Side-chain edits in a minibinder against a Lactobacillaceae monooxygenase

The target was a monooxygenase from Lactobacillaceae, or possibly one domain of it. The binding site spanned several strands, the neighboring loops and a short piece of helix.

Target sequence: MLTKISLTFGSRQILQSIIDKYPERHFKLMQATTHTRKLALFDLSGKDTIFQSPVKLTTLDSTLDAQLNGMFYYQSFQVNGDRQKLLYNTLQKVLTEPADMNGGYMLSVDNKAEATTLVLLTAWADFEALTAWKESETFTSLKNFTSMGSDNSYYDEIYKPIF

Starting minibinder, 63 residues: NIKKEMKKIVMSLMDFTYDQMEYFDELVQNDDVDDGIKEISLEIIDFLQGIFTFLFQYRIQYL

Predicted starting complex, target first:
Amino acid sequence: MLTKISLTFGSRQILQSIIDKYPERHFKLMQATTHTRKLALFDLSGKDTIFQSPVKLTTLDSTLDAQLNGMFYYQSFQVNGDRQKLLYNTLQKVLTEPADMNGGYMLSVDNKAEATTLVLLTAWADFEALTAWKESETFTSLKNFTSMGSDNSYYDEIYKPIF
Amino acid sequence: NIKKEMKKIVMSLMDFTYDQMEYFDELVQNDDVDDGIKEISLEIIDFLQGIFTFLFQYRIQYL
Repeated sequence: MLTKISLTFGSRQILQSIIDKYPERHFKLMQATTHTRKLALFDLSGKDTIFQSPVKLTTLDSTLDAQLNGMFYYQSFQVNGDRQKLLYNTLQKVLTEPADMNGGYMLSVDNKAEATTLVLLTAWADFEALTAWKESETFTSLKNFTSMGSDNSYYDEIYKPIF
Repeated sequence: NIKKEMKKIVMSLMDFTYDQMEYFDELVQNDDVDDGIKEISLEIIDFLQGIFTFLFQYRIQYL
């Protein structure tokens, strides 16, 4: 189980230069597919970030076999304090339920914001497996947290690996 | 509403910031560009990565 995950953004050449500079690190170069086509570089080494401008994520819970291989589904949730415990318990339950995922993490974003942002990061072999999961009752339990409102925010992105 | 307009503004800034990173990276890769300009361009890229990461996290927090 990784205790921390980080990611950063940039052009292909910028991110490749980071990969080349730190050959000991377990990087995944990914491309957004839903809202943009921008590149992201994930560091899955379980070490402190070496990125100059990281999104830093701390692991709160994971699936038992938490290998992040394939496509990533990045889901970011922010709710008010009254609903924070409900969100946490819902995400934790999602990680315990059977699915065809290649691993899953509940993460907190390391920032100085007053409201805690939770991230559900899941990995999938293909779009078909992810689509089937998004039609499941497990995913339906998340829908209370995915609507935009005055007291909550939601963002998702599907990342595909670049080889 | 205000949240929707803020989302559009933040997404536009993220697009602009990313496009500027690509522009300065092209300068760094161009053999005809002066080494001093390349060095400044690398510093600008680092600054732009910081802005993009901030906007990405702000988008999650507020939008």

The site offered hydrophobic and aromatic side chains (F9, V55, Y74, Y155), a positive charge (K38), and accessible backbone around F9, G10 and S53. The binder faced it with two helices. All structures and changes in binding described here were computed predictions rather than measurements. Each round edited the working design, meaning the best so far, and was judged against it, with edits carried forward only if they improved on it.

Round 1. Here D25E/R59E sharply lowered predicted binding. The binder's D25, on helix 1, had hydrogen-bonded to target S11 and rested against I14, while its R59, on helix 2, had lain against target Y155. The variant could not be placed reliably on the target. Either lengthening the acid or reversing the charge could have been responsible.

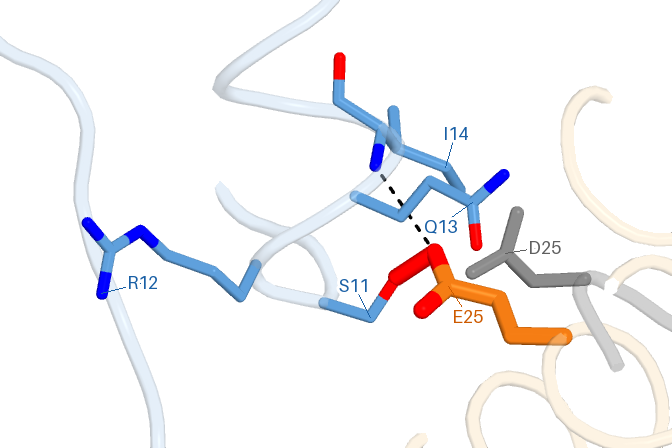
Close-up of D25E, with the old side chain in gray, the new one in orange, and target S11, R12, Q13 and I14 in blue. Only one of the repeated predictions is pictured each time, with dashes for its possible hydrogen bonds; only those that persist from model to model count as bonds in the text.

Round 2. With F56L, the binder was predicted to hold the target far less firmly. Its F56, on helix 2, had nestled among target F9, V55, Y74 and Y155, and without it no dependable complex emerged. Leucine is also hydrophobic, so this aromatic-rich patch probably needed the size and flat face of a ring.

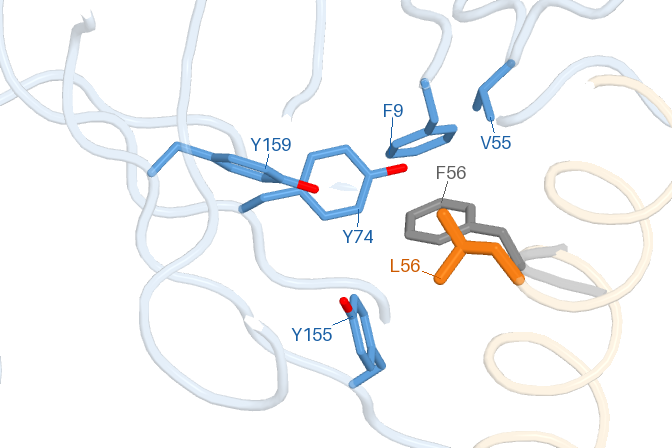
F56L beside target F9, V55, Y74, Y155 and Y159.

Round 3. The predicted effect of M21Y on binding was strongly unfavorable. The binder's M21, on helix 1, had lain against target G10, and the variant had no trustworthy placement. Glycine lets a neighbor come right up to the backbone, and a flexible methionine may have fitted that close space where a rigid ring could not.

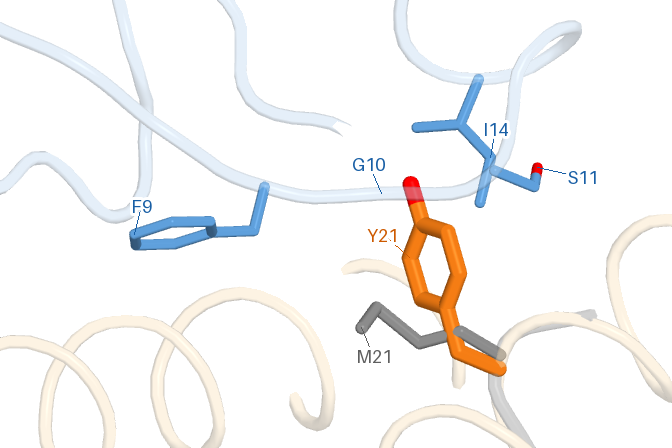
M21Y, laid onto the earlier design's pose, with target F9, G10, S11 and I14.

Round 4. Here Q57F/Q61F greatly reduced computed binding. On binder helix 2, Q57 had touched target V55, while Q61 had met target Q78 and A113, its backbone hydrogen-bonding to Q78. The variant's position was uncertain. Two added rings may have crowded this end of the interface, though neither edit was tested alone.

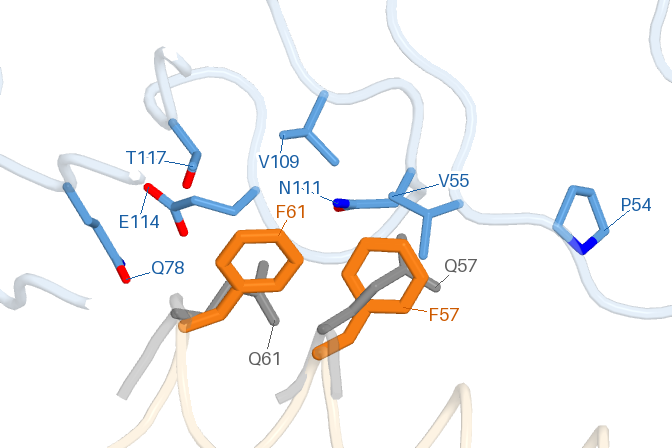
Q57F/Q61F among target P54, V55, Q78, V109, N111 and T117.

Round 5. With K3L/Q49S, the modelled hold on the target was much weaker. The binder's K3, on helix 1, had hydrogen-bonded to the backbone of target G149 and S150, and its Q49, on helix 2, to the backbone of target F9. No convincing complex remained. A leucine side chain cannot hydrogen-bond and serine has much less reach than glutamine, so either edit could have removed an anchor.

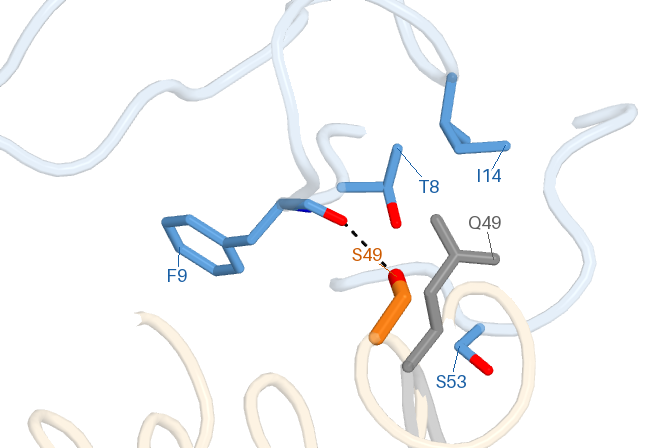
Q49S near target T8, F9, I14 and S53.

Round 6. The computed effect of M14D/F52V was unfavorable. Binder position 14, on helix 1, only grazed target K38 before and after. On helix 2, F52 had packed against target F9 and K38, whereas valine reached only F9. Elsewhere, binder Y18 lost its hydrogen bonds to the backbone of target G10 and L39, and binder R59 came near the like charge of target K38. New salt bridges from binder D19 and E22 to target R37 apparently did not compensate. Losing the ring was a plausible cause, but the two edits were not separated.

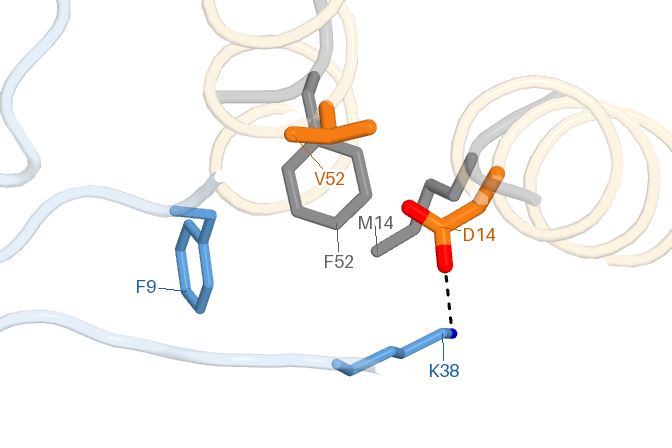
M14D/F52V with target F9 and K38.

Round 7. Here Q57G lowered predicted binding. The binder's glutamine had leaned on target V55, and glycine made no lasting contact. The cost probably came from that lost packing, and perhaps from glycine's tendency to loosen a helix.

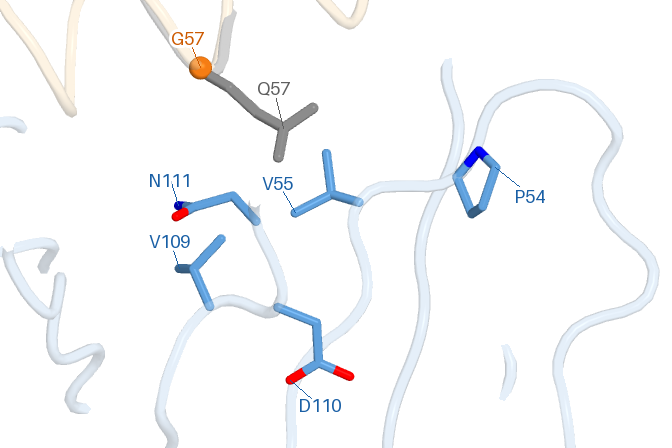
Q57G beside target P54, V55, V109, D110 and N111.

Round 8. With Q61R, the binder was expected to hold the target about as firmly, and the edit was not kept. Side-chain packing moved from target Q78 and A113 to N111 and A113, while the hydrogen bond to Q78 survived. That bond used the binder's backbone, which may explain why another long polar residue was tolerated.

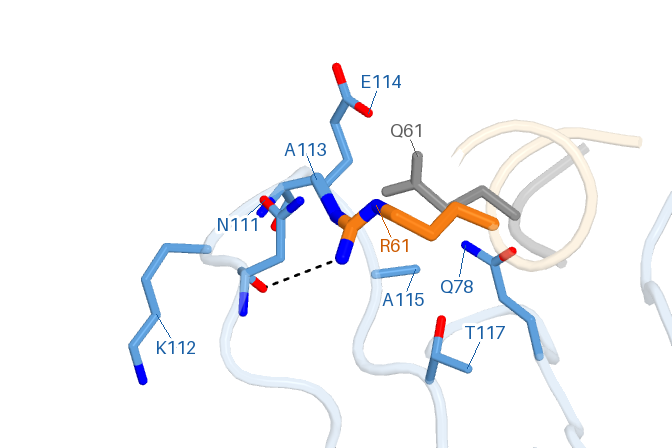
Q61R among target Q78, N111, K112, A113 and T117.

Round 9. For M14W, the predicted effect on binding was unfavorable. The binder's methionine had merely brushed target K38, whereas tryptophan packed against target T36 and Y155. Binder D25 also gained packing against target S11. These added contacts did not explain the decline.

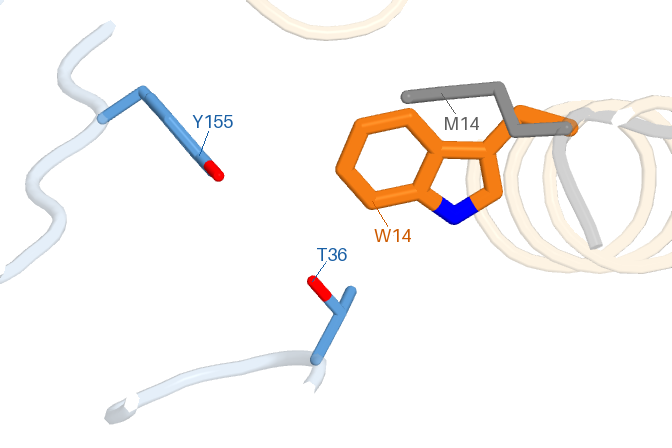
M14W with target T36 and Y155.

Round 10. Here Q49A cut predicted binding steeply. Alanine could not make the hydrogen bond from binder Q49 to the backbone of target F9, and the variant found no reliable placement. Unlike round 5, this isolated position 49, suggesting that glutamine's reach and polar tip mattered in their own right.

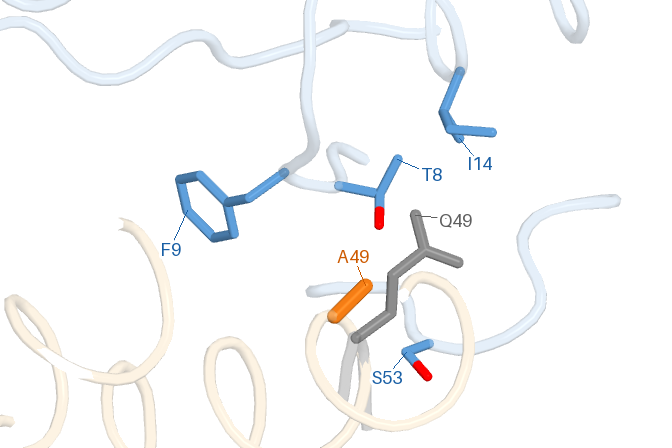
Q49A near target T8, F9, I14 and S53.

Round 11. With D15K, the binder's computed grip was far weaker. Its D15, on helix 1, had formed a salt bridge with target K38, and the variant gave no credible complex. Putting one lysine opposite another probably turned attraction into repulsion.

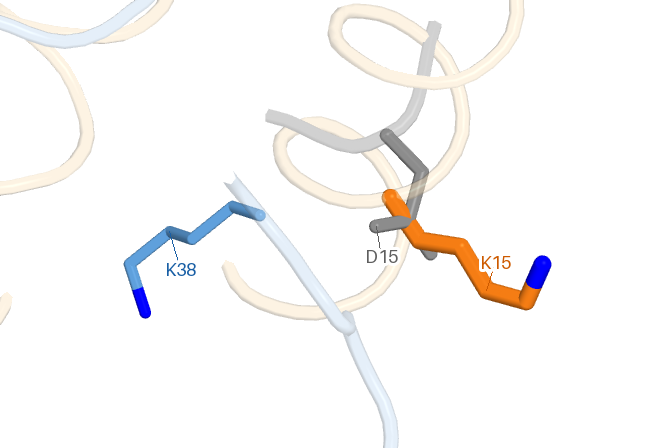
D15K beside target K38.

Round 12. The modelled effect of T53L/Q61S was heavily unfavorable. The binder's T53, on helix 2, had hydrogen-bonded to the backbone of target S53 and packed against S53, P54 and V55, while its Q61 had met target Q78 and A113. How the variant would sit was unclear. Leucine adds bulk and lacks threonine's hydroxyl, a plausible cause, though shortening residue 61 may have contributed.

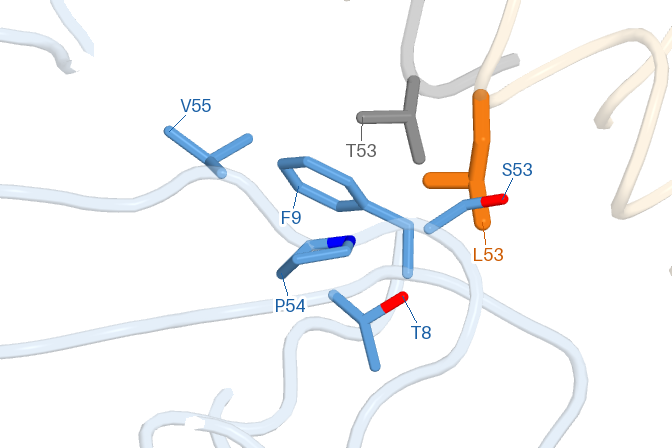
T53L among target T8, F9, S53, P54 and V55.

Round 13. Here I60G raised predicted binding, and the variant became the working design. Near the end of helix 2, binder I60 had packed against target S76, T117 and Y155. Glycine gave that up, but its backbone hydrogen-bonded to target S153, and binder Q49 gained packing against target S53. Removing the side chain may have let the helix end settle differently.

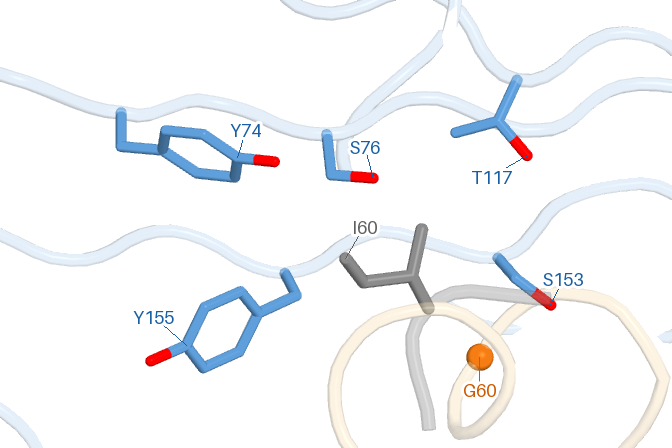
I60G with target Y74, S76, T117, S153 and Y155.

Round 14. With F52Y, the binder was predicted to hold the target more firmly, and the edit joined I60G in the working design. The ring stayed against target F9 but left K38. Binder K7 gained a hydrogen bond to the backbone of target Y154, and the backbones of binder Y62 and L63 bonded to target S153. Meanwhile, binder Q49 lost its packing against target S53, as did binder T53 against target P54 and V55. The new hydroxyl had no evident partner on the target, so the benefit may have come from a shift in the overall fit.

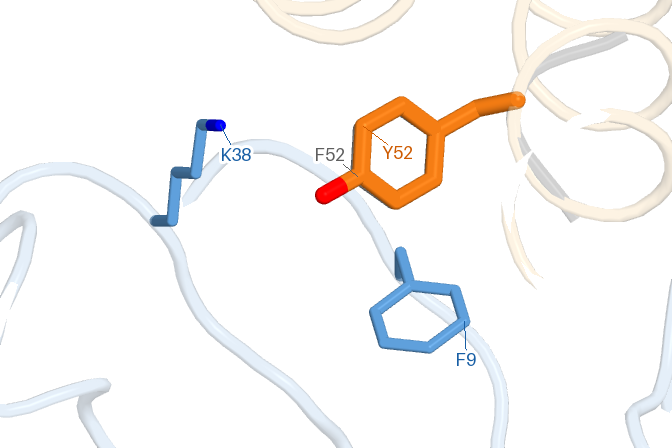
F52Y beside target F9 and K38.

Round 15. The predicted effect of Q49W was severely unfavorable. Binder Q49 had still been hydrogen-bonded to the backbone of target F9, and the variant could not be positioned with confidence. Since a large replacement fared as poorly as the small ones, the position seemed to need glutamine's particular shape and bonding geometry.

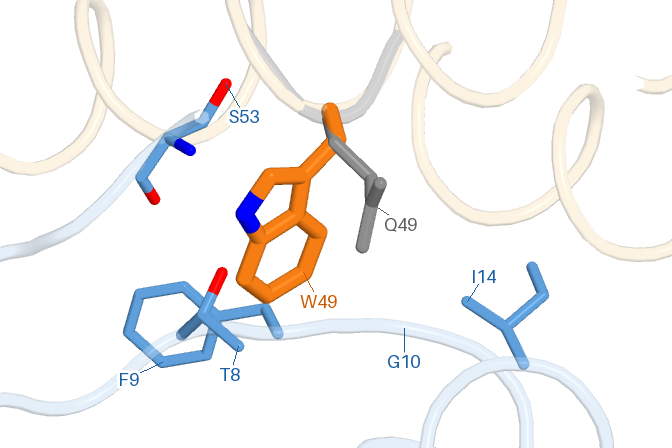
Q49W, laid onto the earlier design's pose, with target T8, F9, G10, I14 and S53.

Round 16. Here Q57I/G60I raised computed binding, and both edits were carried forward. Binder I57 packed against target V55, as glutamine had. Binder G60 had by then only skimmed the target, whereas the restored isoleucine met target T117 and Y155. Binder Q61 shifted its packing from target A113 to N111, and binder K7 and Q61 lost hydrogen bonds to the backbone of target Y154 and A115, respectively. Isoleucine was plausibly a better hydrophobic partner for V55, but the gain belonged to the pair of edits.

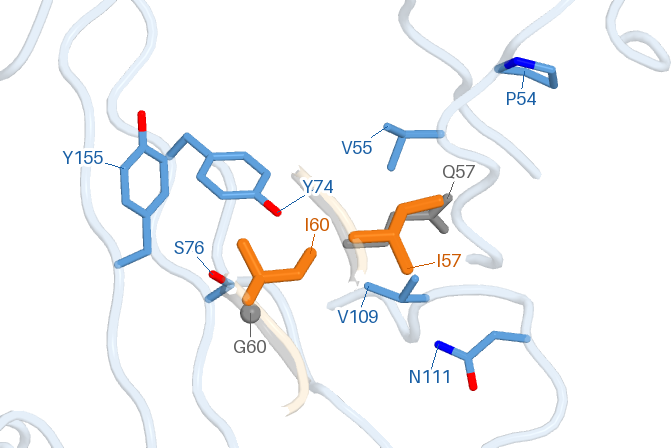
Q57I/G60I among target P54, V55, Y74, S76, V109, N111 and Y155.

Round 17. With D19S, the modelled hold on the target was about as firm, and the working design kept D19. Neither residue made a persistent target contact from this spot on binder helix 1, so there was probably little to gain or lose.

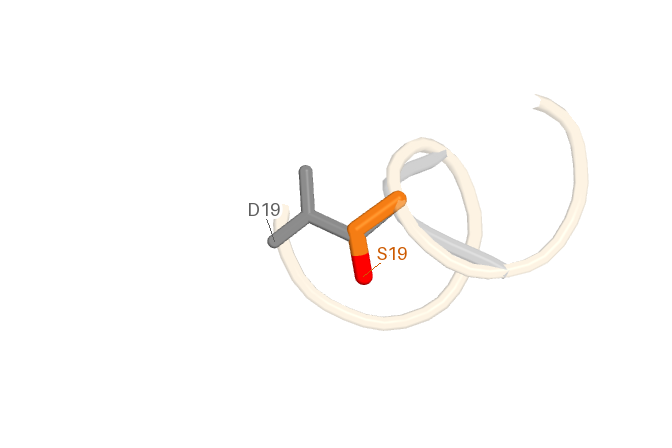
D19S, with no target residue close enough to be drawn.

Round 18. For D25T, the computed effect on binding was unfavorable. Threonine kept the hydrogen bond and packing with target S11 but touched target Q13 in place of I14. Binder Q49 and T53 regained packing along target S53, P54 and V55, while binder K3, Q61 and L63 lost hydrogen bonds to target N152, N111 and S153, respectively. The branched side chain may have nudged the binder at the expense of distant bonds.

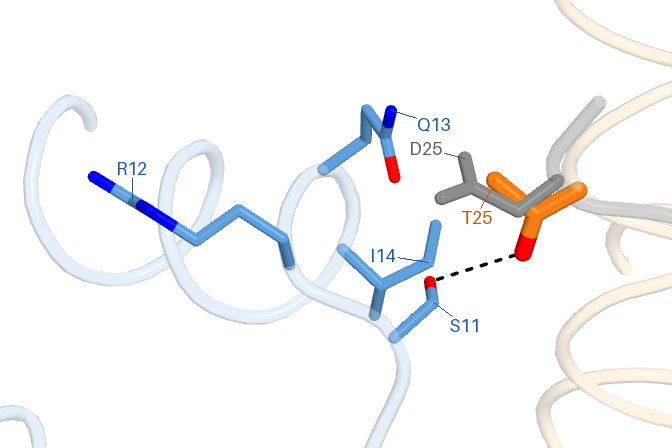
D25T near target S11, R12, Q13 and I14.

Round 19. Here I60G/Q61K lowered predicted binding. Binder I60 had packed against target T117 and Y155, and binder Q61 had hydrogen-bonded to target N111, but their replacements made only glancing contacts. Binder Y52 also lost its packing against target K38, although binder K7 and Y62 recovered their hydrogen bonds from round 14. Because I60G alone had helped in round 13, the decline may have reflected Q61K or the changed setting of Y52 and I57.

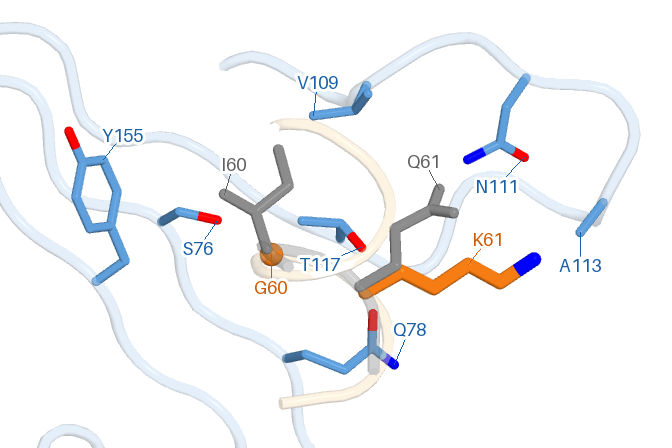
I60G/Q61K among target S76, Q78, N111, A113, T117 and Y155.

The best design overall was the one from round 16. With position 60 back to isoleucine, it differed from the start only by F52Y/Q57I, yet its predicted binding was far better and its interface was modelled with confidence.

Final sequence: NIKKEMKKIVMSLMDFTYDQMEYFDELVQNDDVDDGIKEISLEIIDFLQGIYTFLFIYRIQYL

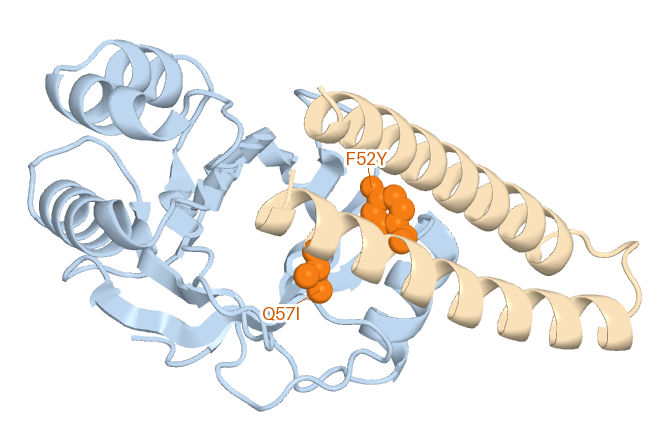
The whole final complex, with the target in pale blue, the binder in pale orange, and the side chains changed by F52Y/Q57I as orange spheres.

The predictions favored a binder with a hydrophobic center on helix 2: an aromatic F56 among target F9, V55, Y74 and Y155, and tyrosine at 52 against target F9 and K38. Isoleucines at 57 and 60 did best as a pair, covering target V55, T117 and Y155, although glycine at 60 helped in one setting.

Around that center, they favored keeping the binder's polar anchors: glutamine at 49 for the backbone of target F9, an acid at 15 for target K38, and aspartate at 25 for target S11. Binder K3, Y18 and T53 also bonded to target backbone, though none was edited alone. Flexible methionine suited binder position 21 against target G10, while position 19 tolerated serine and position 61 tolerated arginine.

In the binder, the predictions argued against a positive charge at 15, bulky rings at 14, 21 or 49, threonine at 25, and trimming the side chains at 49, 56 or 57. Added contact alone did not ensure better predicted binding, which seemed to depend on each side chain suiting its patch without unsettling the rest of the interface.